Interviewer: The site on this bacterial ester cyclase mixes greasy side chains with charged groups and exposed loop backbone. How does a small protein cover such a surface while making up for the water that the polar groups lose? We begin with a 63-residue minibinder.

The target is: MDTTEQTKRVARAFFDACNSHDLDRIMDFFHQDLVHHARLSDYPKDGVAFVYDLTLKAFPDLRWNIVEMVAEDDRVCTLIHYEGTHRGDYLGLVDTGKQVSFYSINIARVRDGRFIEHRGVLDELHLLAQIGALPEPFLAQMS

The starting binder is: MKFKIIKPSPEPTLEFLLDYQGDSPEEIKLILESDNSFAKSNREFVKENYGSVDEFIEWLKSQ

The predicted pose of the binder on its target:
Amino acid sequence: MDTTEQTKRVARAFFDACNSHDLDRIMDFFHQDLVHHARLSDYPKDGVAFVYDLTLKAFPDLRWNIVEMVAEDDRVCTLIHYEGTHRGDYLGLVDTGKQVSFYSINIARVRDGRFIEHRGVLDELHLLAQIGALPEPFLAQMS
Amino acid sequence: MKFKIIKPSPEPTLEFLLDYQGDSPEEIKLILESDNSFAKSNREFVKENYGSVDEFIEWLKSQ
Repeated sequence: MDTTEQTKRVARAFFDACNSHDLDRIMDFFHQDLVHHARLSDYPKDGVAFVYDLTLKAFPDLRWNIVEMVAEDDRVCTLIHYEGTHRGDYLGLVDTGKQVSFYSINIARVRDGRFIEHRGVLDELHLLAQIGALPEPFLAQMS
Repeated sequence: MKFKIIKPSPEPTLEFLLDYQGDSPEEIKLILESDNSFAKSNREFVKENYGSVDEFIEWLKSQ
């Protein structure tokens, strides 16, 4: 078995779990000792669970589409396209009914079929623009 | 990393955006300048704790 191919299989299965919108199934892909490297802090598995729970509630029809995946040994990098509808509370922003389409890039390390290390960036400004959370003159400049 | 692992906190939504989401100080400024309830409540938080939005953004840029 090629470690790189196993790493890719874990990533593909993980995004299938995301698309099932089953939080327990999603979180089974995270090792108990997971570290998520944020900008200023590290977060444990429970912190990642909070973010996925928030996301699933805010965008109940959200789809995670793998645009590109590159892996080497136990590391995988994914470019993910998201699409869905803003229907729930997103950080105090109320249900707008707006369609969303945005991207993230994520890097993870796999151990024993689970992510043990994770980091990423998400085009937050684009997401917020789509749900009307930015000033209108700014939105006009983006088109 | 020097920082200890911390649990997420729902209280400071700006901290989530700055830290977990990695929004830049300029992105935070645009968010805070919006005309919506999220922006309004966070401007009030920022004014209470940092004096003004501009002072807060300058503080972020100096970090």

Designer: Every structure and every effect on binding here comes from a computer model's assessment of the interface, and none is measured. At the start, the binder's first helix sets Phe16 and Tyr20 against target Val51, while its Asp19 hydrogen bonds to the target loop from Arg39 to Tyr43. The second helix meets target Leu125 and Leu128, and the third reaches target Leu91 and Leu93. Each mutant is compared with the incumbent, the best design so far.

Interviewer: What happens with Asp23Leu, in the loop after the first helix?

Designer: It gives a predicted gain and becomes the incumbent. Both residues hydrogen bond through their backbone to target Arg39 and rest against target Glu124. Leucine plausibly helps by removing a negative charge beside that glutamate, even though binder Leu30 loses touch with target Leu125.

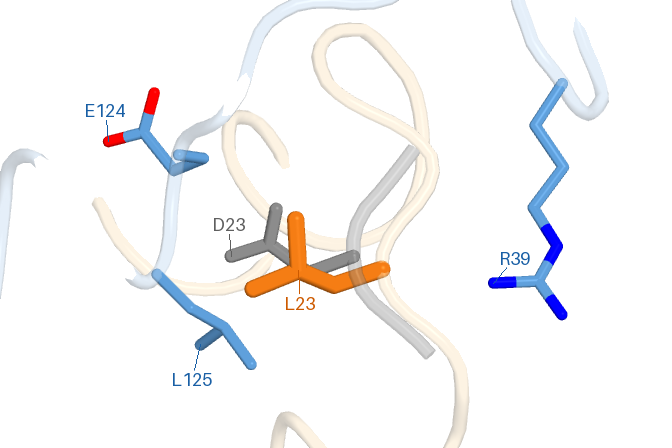
Asp23Leu is shown with the old side chain in gray, the new one in orange, and target Arg39, Glu124 and Leu125 in blue. The close-ups each come from a single predicted structure, whose polar contacts are dashed; the text goes by what most predictions agree on, which may be fewer bonds.

Interviewer: What about Ile6Val, Glu15Asp and Leu30Phe together?

Designer: Predicted binding is greatly reduced. In the incumbent, Ile6 and Glu15 only graze the target, while Leu30, in the second helix, lies against target Leu134, Pro135 and Phe138. An aromatic ring might crowd that spot, but the mutant has no reliable placement and the edits cannot be separated.

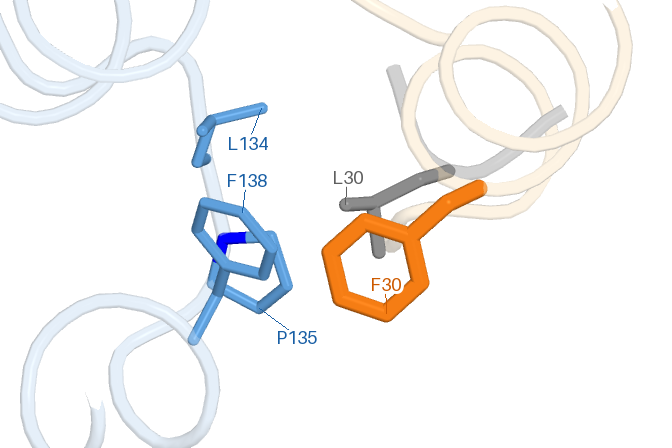
Leu30Phe is shown with target Leu134, Pro135 and Phe138.

Interviewer: And Leu17Arg with Asp19Glu, both in the first helix?

Designer: That mutant scores far below the incumbent, and its position on the target is uncertain. Binder Leu17 normally touches target Leu91 and Glu124, and Asp19 hydrogen bonds to the backbone of target Arg39, Leu40 and Ser41. Arginine brings charge near a greasy residue, and glutamate's extra carbon could misplace the carboxylate. Either might be responsible.

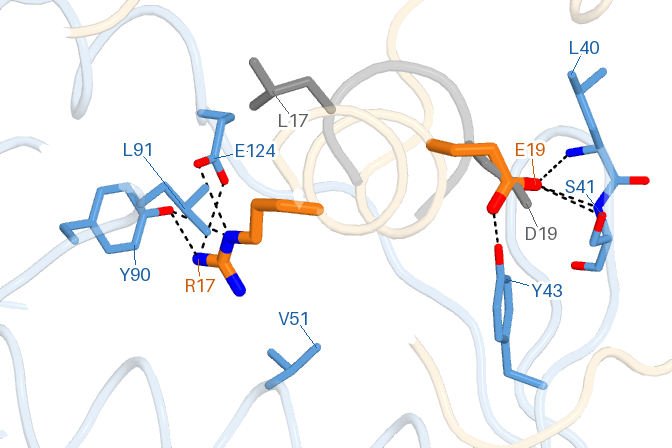
Asp19Glu and Leu17Arg appear with target residues including Leu40, Ser41, Tyr43, Leu91 and Glu124.

Interviewer: How does Phe38Pro fare in the third helix?

Designer: It is predicted to be severely damaging. The phenylalanine covers target Leu91 and Leu93, and without it no dependable complex emerges. Proline offers less hydrophobic surface and lacks a backbone NH, so lost packing, a disturbed helix or both could explain this.

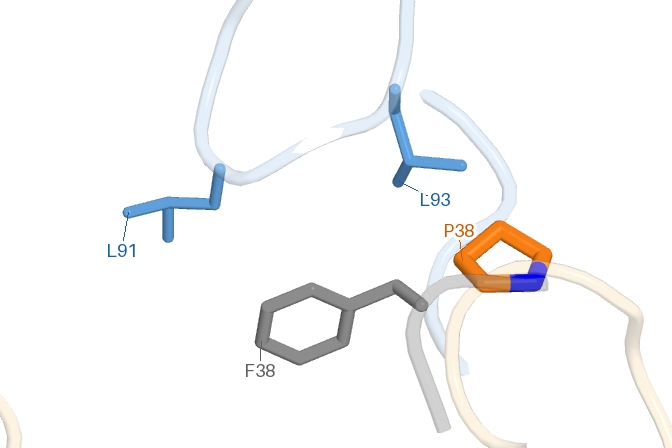
Phe38Pro is overlaid on the earlier design's pose beside target Leu91 and Leu93.

Interviewer: What does Glu27Leu do in the second helix?

Designer: It brings a predicted loss. Binder Glu27 leans on target Leu125, so leucine looks like a natural partner, yet the mutant cannot be placed with confidence. The contacts do not explain this result.

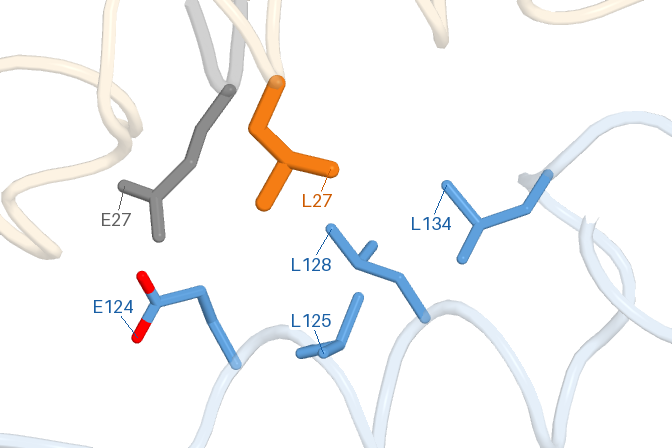
Glu27Leu is drawn with target Glu124, Leu125, Leu128 and Leu134.

Interviewer: How about Ser9Asn, Gln21Phe and Leu23Tyr?

Designer: The combination is computed to be strongly unfavorable, with no trustworthy binding geometry. Binder Ser9 makes only slight contact, but Gln21 hydrogen bonds to target Glu124 and Leu23 sits against the same residue. Phenylalanine cannot make that side-chain bond, and two new rings may overfill the area.

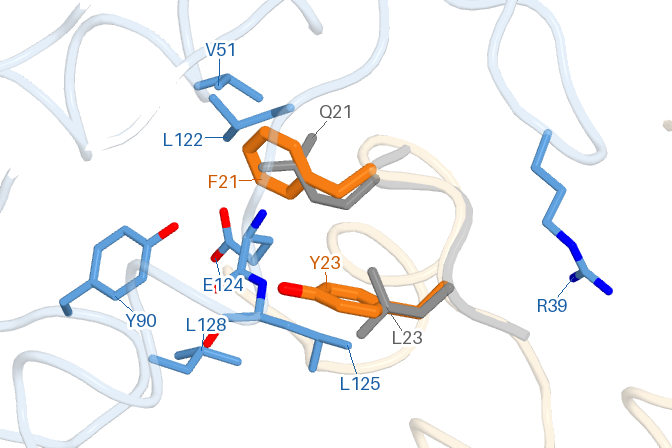
Leu23Tyr and Gln21Phe are shown with target residues including Arg39, Tyr90, Glu124 and Leu125.

Interviewer: What comes of Ile5Leu, Ser9Thr and Leu18Ala?

Designer: Predicted binding is improved, and all three edits are carried forward. Binder position 5 keeps its backbone hydrogen bond with target Asp42. In the same loop, Thr9 settles against target Gly47 and Phe50, which serine only brushes, while Ala18 in the first helix stays marginal. Elsewhere, binder Gln21 gains a hydrogen bond to target Tyr90 and binder Leu23 reaches target Leu125, though contacts with target Ala133 and Leu134 are lost. Threonine's added methyl may help, but no edit can take sole credit.

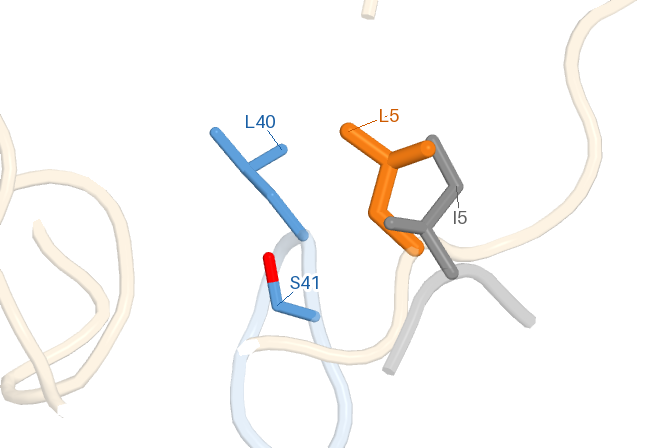
Ile5Leu appears beside target Leu40 and Ser41.

Interviewer: And Leu5Val with Asp19Arg?

Designer: The pair causes a large predicted loss and leaves the binding arrangement unresolved. Binder Leu5 bonds to target Asp42 through backbone, which valine could also do. Arginine, however, replaces a short hydrogen bond acceptor with a long, positive donor facing the target's Arg39 loop. That makes it the likelier culprit, though this is an inference.

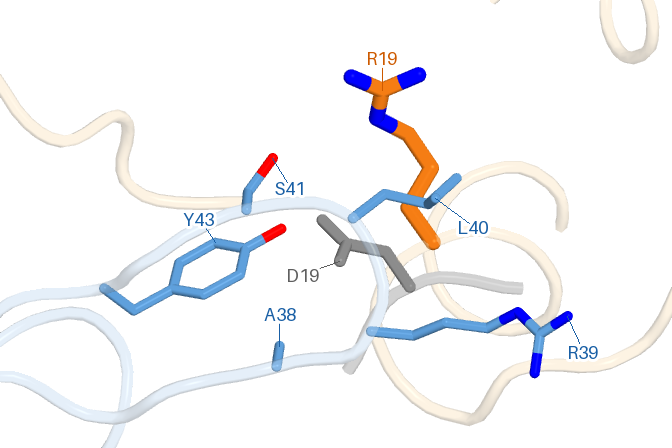
Asp19Arg is shown with target Ala38, Arg39, Leu40, Ser41 and Tyr43.

Interviewer: What about Pro8Ile, in the binder's opening loop?

Designer: Predicted binding is essentially unchanged, so the incumbent stays. Either residue makes a backbone hydrogen bond with target Gly47, which suggests that the side chain matters little in this pose.

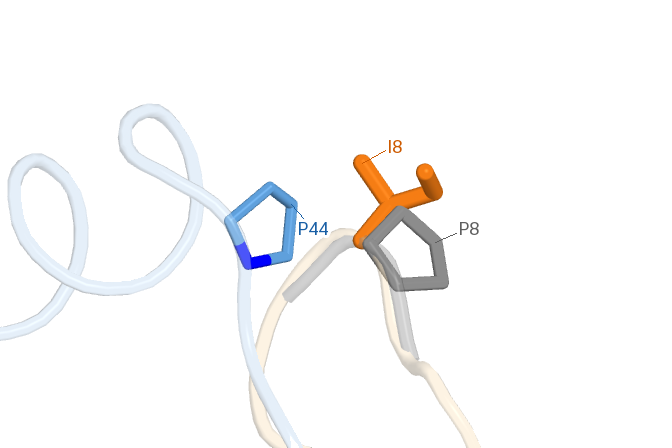
Pro8Ile is drawn near target Pro44.

Interviewer: How do Lys7Ile and Gln21Asn fare?

Designer: They score far below the incumbent, without a credible placement. Binder Lys7 lies along target Ser41 and Tyr43 and shares a backbone bond with target Asp42. Binder Gln21 hydrogen bonds to target Tyr90 and Glu124. Asparagine may be too short to reach those partners, or branched isoleucine may fit the loop poorly.

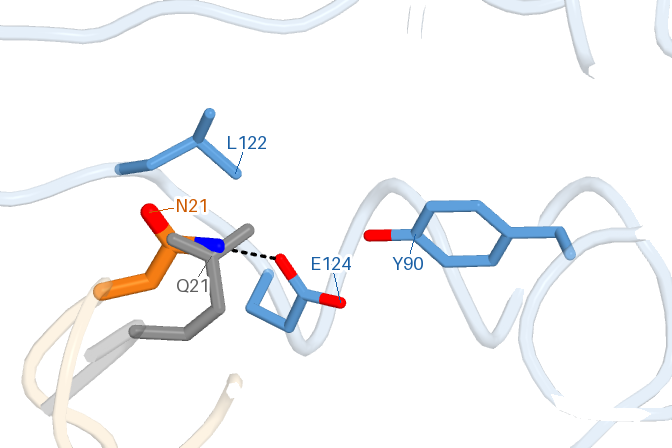
Gln21Asn appears with target Tyr90, Leu122 and Glu124.

Interviewer: What happens with Pro10Ser, Asp19Asn and Asn36Met?

Designer: Predicted binding is sharply reduced, and the new contacts cannot be read reliably. Binder Pro10 normally touches target Tyr43, Gly47, Phe50 and Val51, and binder Asn36 hydrogen bonds to the backbone of target Ala133. Asparagine at 19 keeps aspartate's size but loses its charge and swaps an acceptor for a donor. Any of the three could matter.

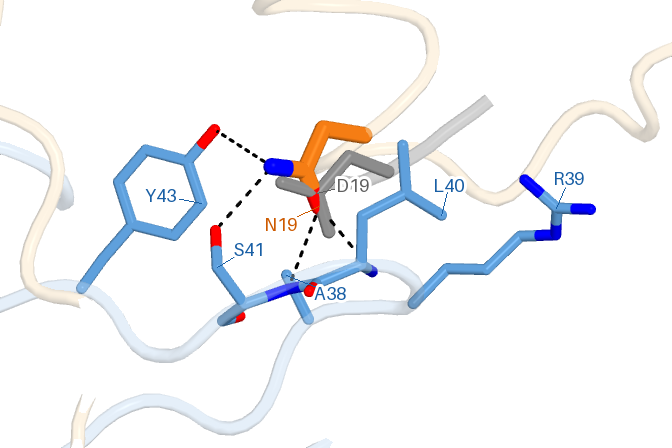
Asp19Asn is drawn with target Ala38, Arg39, Leu40, Ser41 and Tyr43.

Interviewer: And Pro12Val, early in the first helix?

Designer: It is predicted to be advantageous and becomes the incumbent. Proline only skims target Phe50 and Leu91, whereas valine nestles against Phe50. The pose also shifts: binder Glu15 gains a hydrogen bond to target Tyr43, while binder Lys4, Pro10 and Leu17 lose contact with target Ser41, Phe50 and Leu128, respectively. The benefit may come from the hydrophobic contact, the repositioning or both.

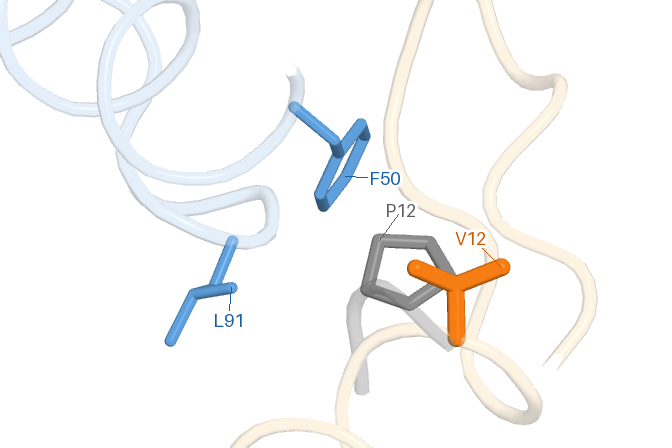
Pro12Val is shown with target Phe50 and Leu91.

Interviewer: What about Asp19Met with Tyr20Val?

Designer: That mutant is computed to be highly unfavorable and has no well-defined pose. Methionine cannot reproduce the carboxylate's hydrogen bonds to the target loop, and valine is probably too small to span target His36, Tyr43 and Val51 as binder Tyr20 does. Their separate costs are unknown.

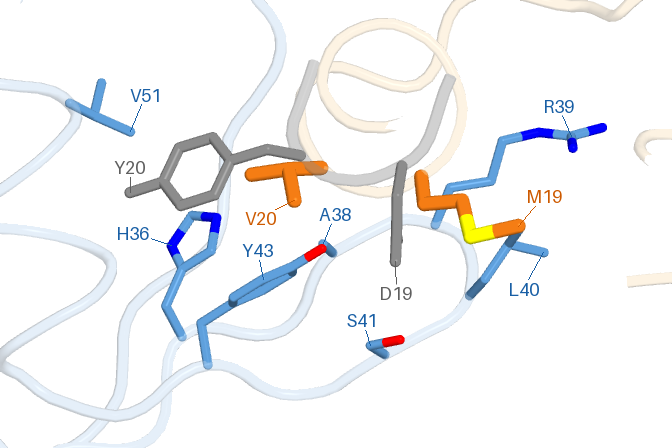
Asp19Met and Tyr20Val are overlaid on the earlier design's pose, with target residues including His36, Arg39, Tyr43 and Val51.

Interviewer: What do Leu5Ile and Pro8Ile do together?

Designer: They score above the incumbent and are both kept. Binder position 5, back to its starting isoleucine, only grazes target Phe50 either way. Position 8 now lies against target Leu91, as proline or isoleucine. Pro8Ile alone is neutral in the earlier pose, so its new hydrophobic neighbor may matter, but the edit at 5 could contribute too. Binder Asn36 also gains packing against target Ala133.

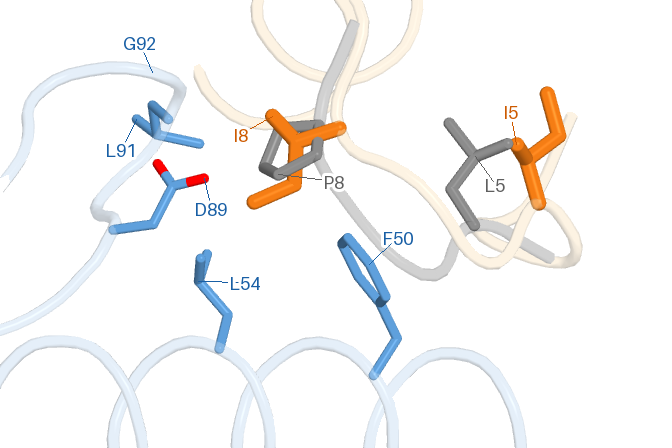
Pro8Ile and Leu5Ile appear with target Phe50, Leu54, Asp89, Leu91 and Gly92.

Interviewer: How about Lys2Arg, Gln21Arg and Glu27Leu?

Designer: The result is a large predicted loss. Binder Arg21 forms a salt bridge with target Glu124 and touches target Leu122, and binder Leu27 keeps the contact with target Leu125. However, Arg2 gives up lysine's hydrogen bond to target Ser41 and its contact with target Tyr43, and binder Ile31 leaves target Leu125. Glu27Leu, unfavorable alone earlier, may share the blame. An attractive new salt bridge does not guarantee a better mutant.

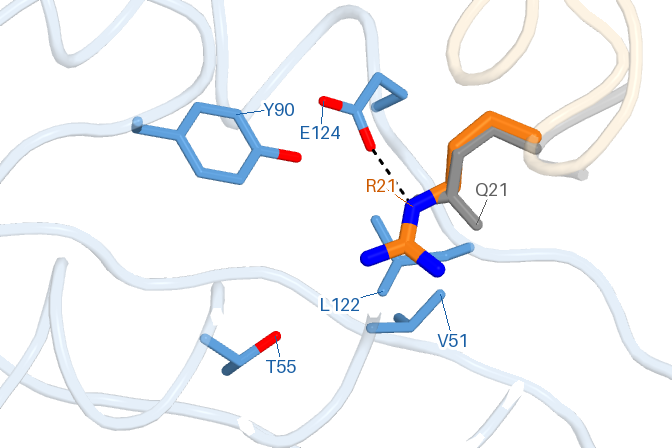
Gln21Arg is shown with target Val51, Thr55, Tyr90, Leu122 and Glu124.

Interviewer: What does Phe16Ile do in the first helix?

Designer: It is predicted to be very damaging. The ring spans target Val51, Leu54 and Leu91. Isoleucine keeps Leu91 and picks up target Phe50 but loses the other two, and binder Gln21 loses its hydrogen bond to target Glu124. New contacts from binder Ile8 and Thr13 do not compensate. This patch seems to need the ring's reach as well as its greasiness.

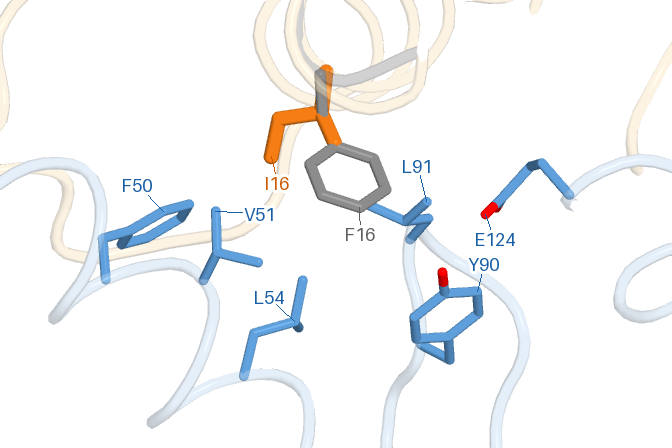
Phe16Ile is drawn with target residues including Phe50, Val51, Leu54 and Leu91.

Interviewer: And Ile8Pro, Ser34Glu and Phe38Asp?

Designer: Predicted binding is heavily reduced, with no convincing complex. Binder Ile8 contacts target Leu91, binder Ser34 is peripheral, and binder Phe38 covers target Leu91, Leu93 and Ala133. A carboxylate there would probably shed water without finding a good partner. That fits the Phe38Pro result, although the other edits may add to the loss.

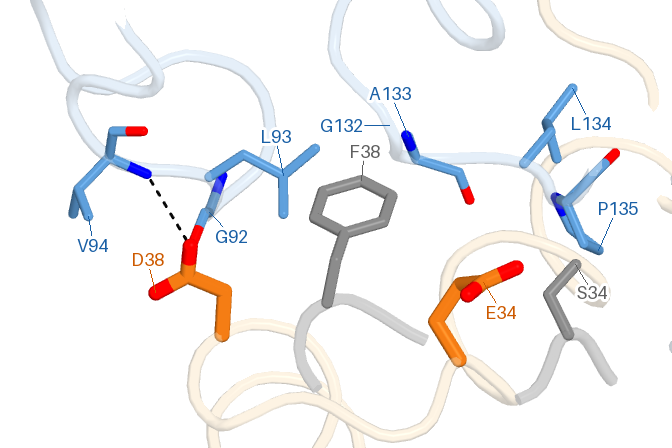
Phe38Asp and Ser34Glu appear with target residues including Leu93, Ala133 and Leu134.

Interviewer: What about Lys2Leu, near the binder's amino terminus?

Designer: It is predicted to be tolerated, scoring about level, so the incumbent stays. Lysine's contacts with target Ser41 and Tyr43 disappear, and leucine finds no consistent partner. Meanwhile binder Ile8 reaches target Phe50, and binder Thr13 hydrogen bonds to the backbone of target Leu91. Either these compensate or the lysine contributes little.

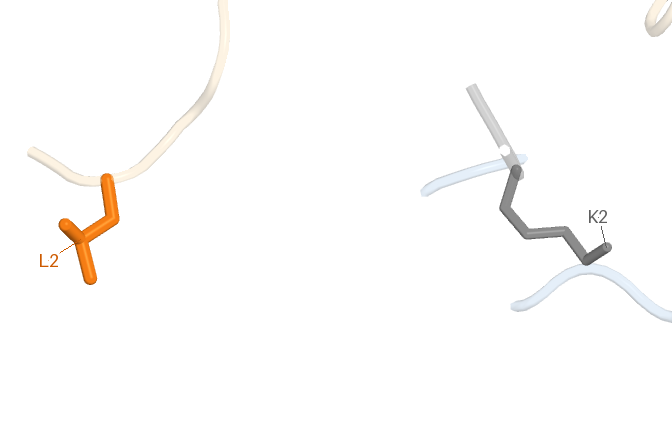
Lys2Leu is shown with the old binder overlaid on the new pose and no target residue close enough to draw.

Interviewer: Which design is best overall?

Designer: The one reached with Leu5Ile and Pro8Ile. It scores far above the start and has a confidently predicted interface. Its net edits are Pro8Ile, Ser9Thr, Pro12Val, Leu18Ala and Asp23Leu.

Its sequence is: MKFKIIKITPEVTLEFLADYQGLSPEEIKLILESDNSFAKSNREFVKENYGSVDEFIEWLKSQ

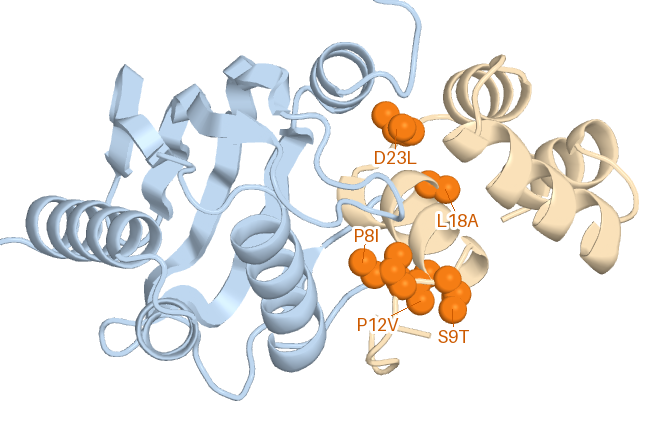
The whole final complex is shown with the target in pale blue, the binder in pale orange and side chains that differ from the start as orange spheres.

Interviewer: So what does this target want from a binder?

Designer: The predictions favor two aromatic anchors: binder Phe16 across target Val51, Leu54 and Leu91, and binder Phe38 over target Leu91 and Leu93. Around them, they favor moderately sized hydrophobic residues, with Val12 on target Phe50, leucine rather than aspartate at 23 beside target Glu124, and, less certainly, Ile8 on target Leu91.

They also favor keeping Asp19 against the target's Arg39 loop, Tyr20 next to it, and Gln21 reaching target Glu124, although those positions change only in combined mutants. The things to avoid, on these predictions, are removing either anchor's ring, altering the length or charge of those hydrogen-bonding side chains, and assuming that a greasy neighbor always calls for leucine, since binder position 27 does better as glutamate.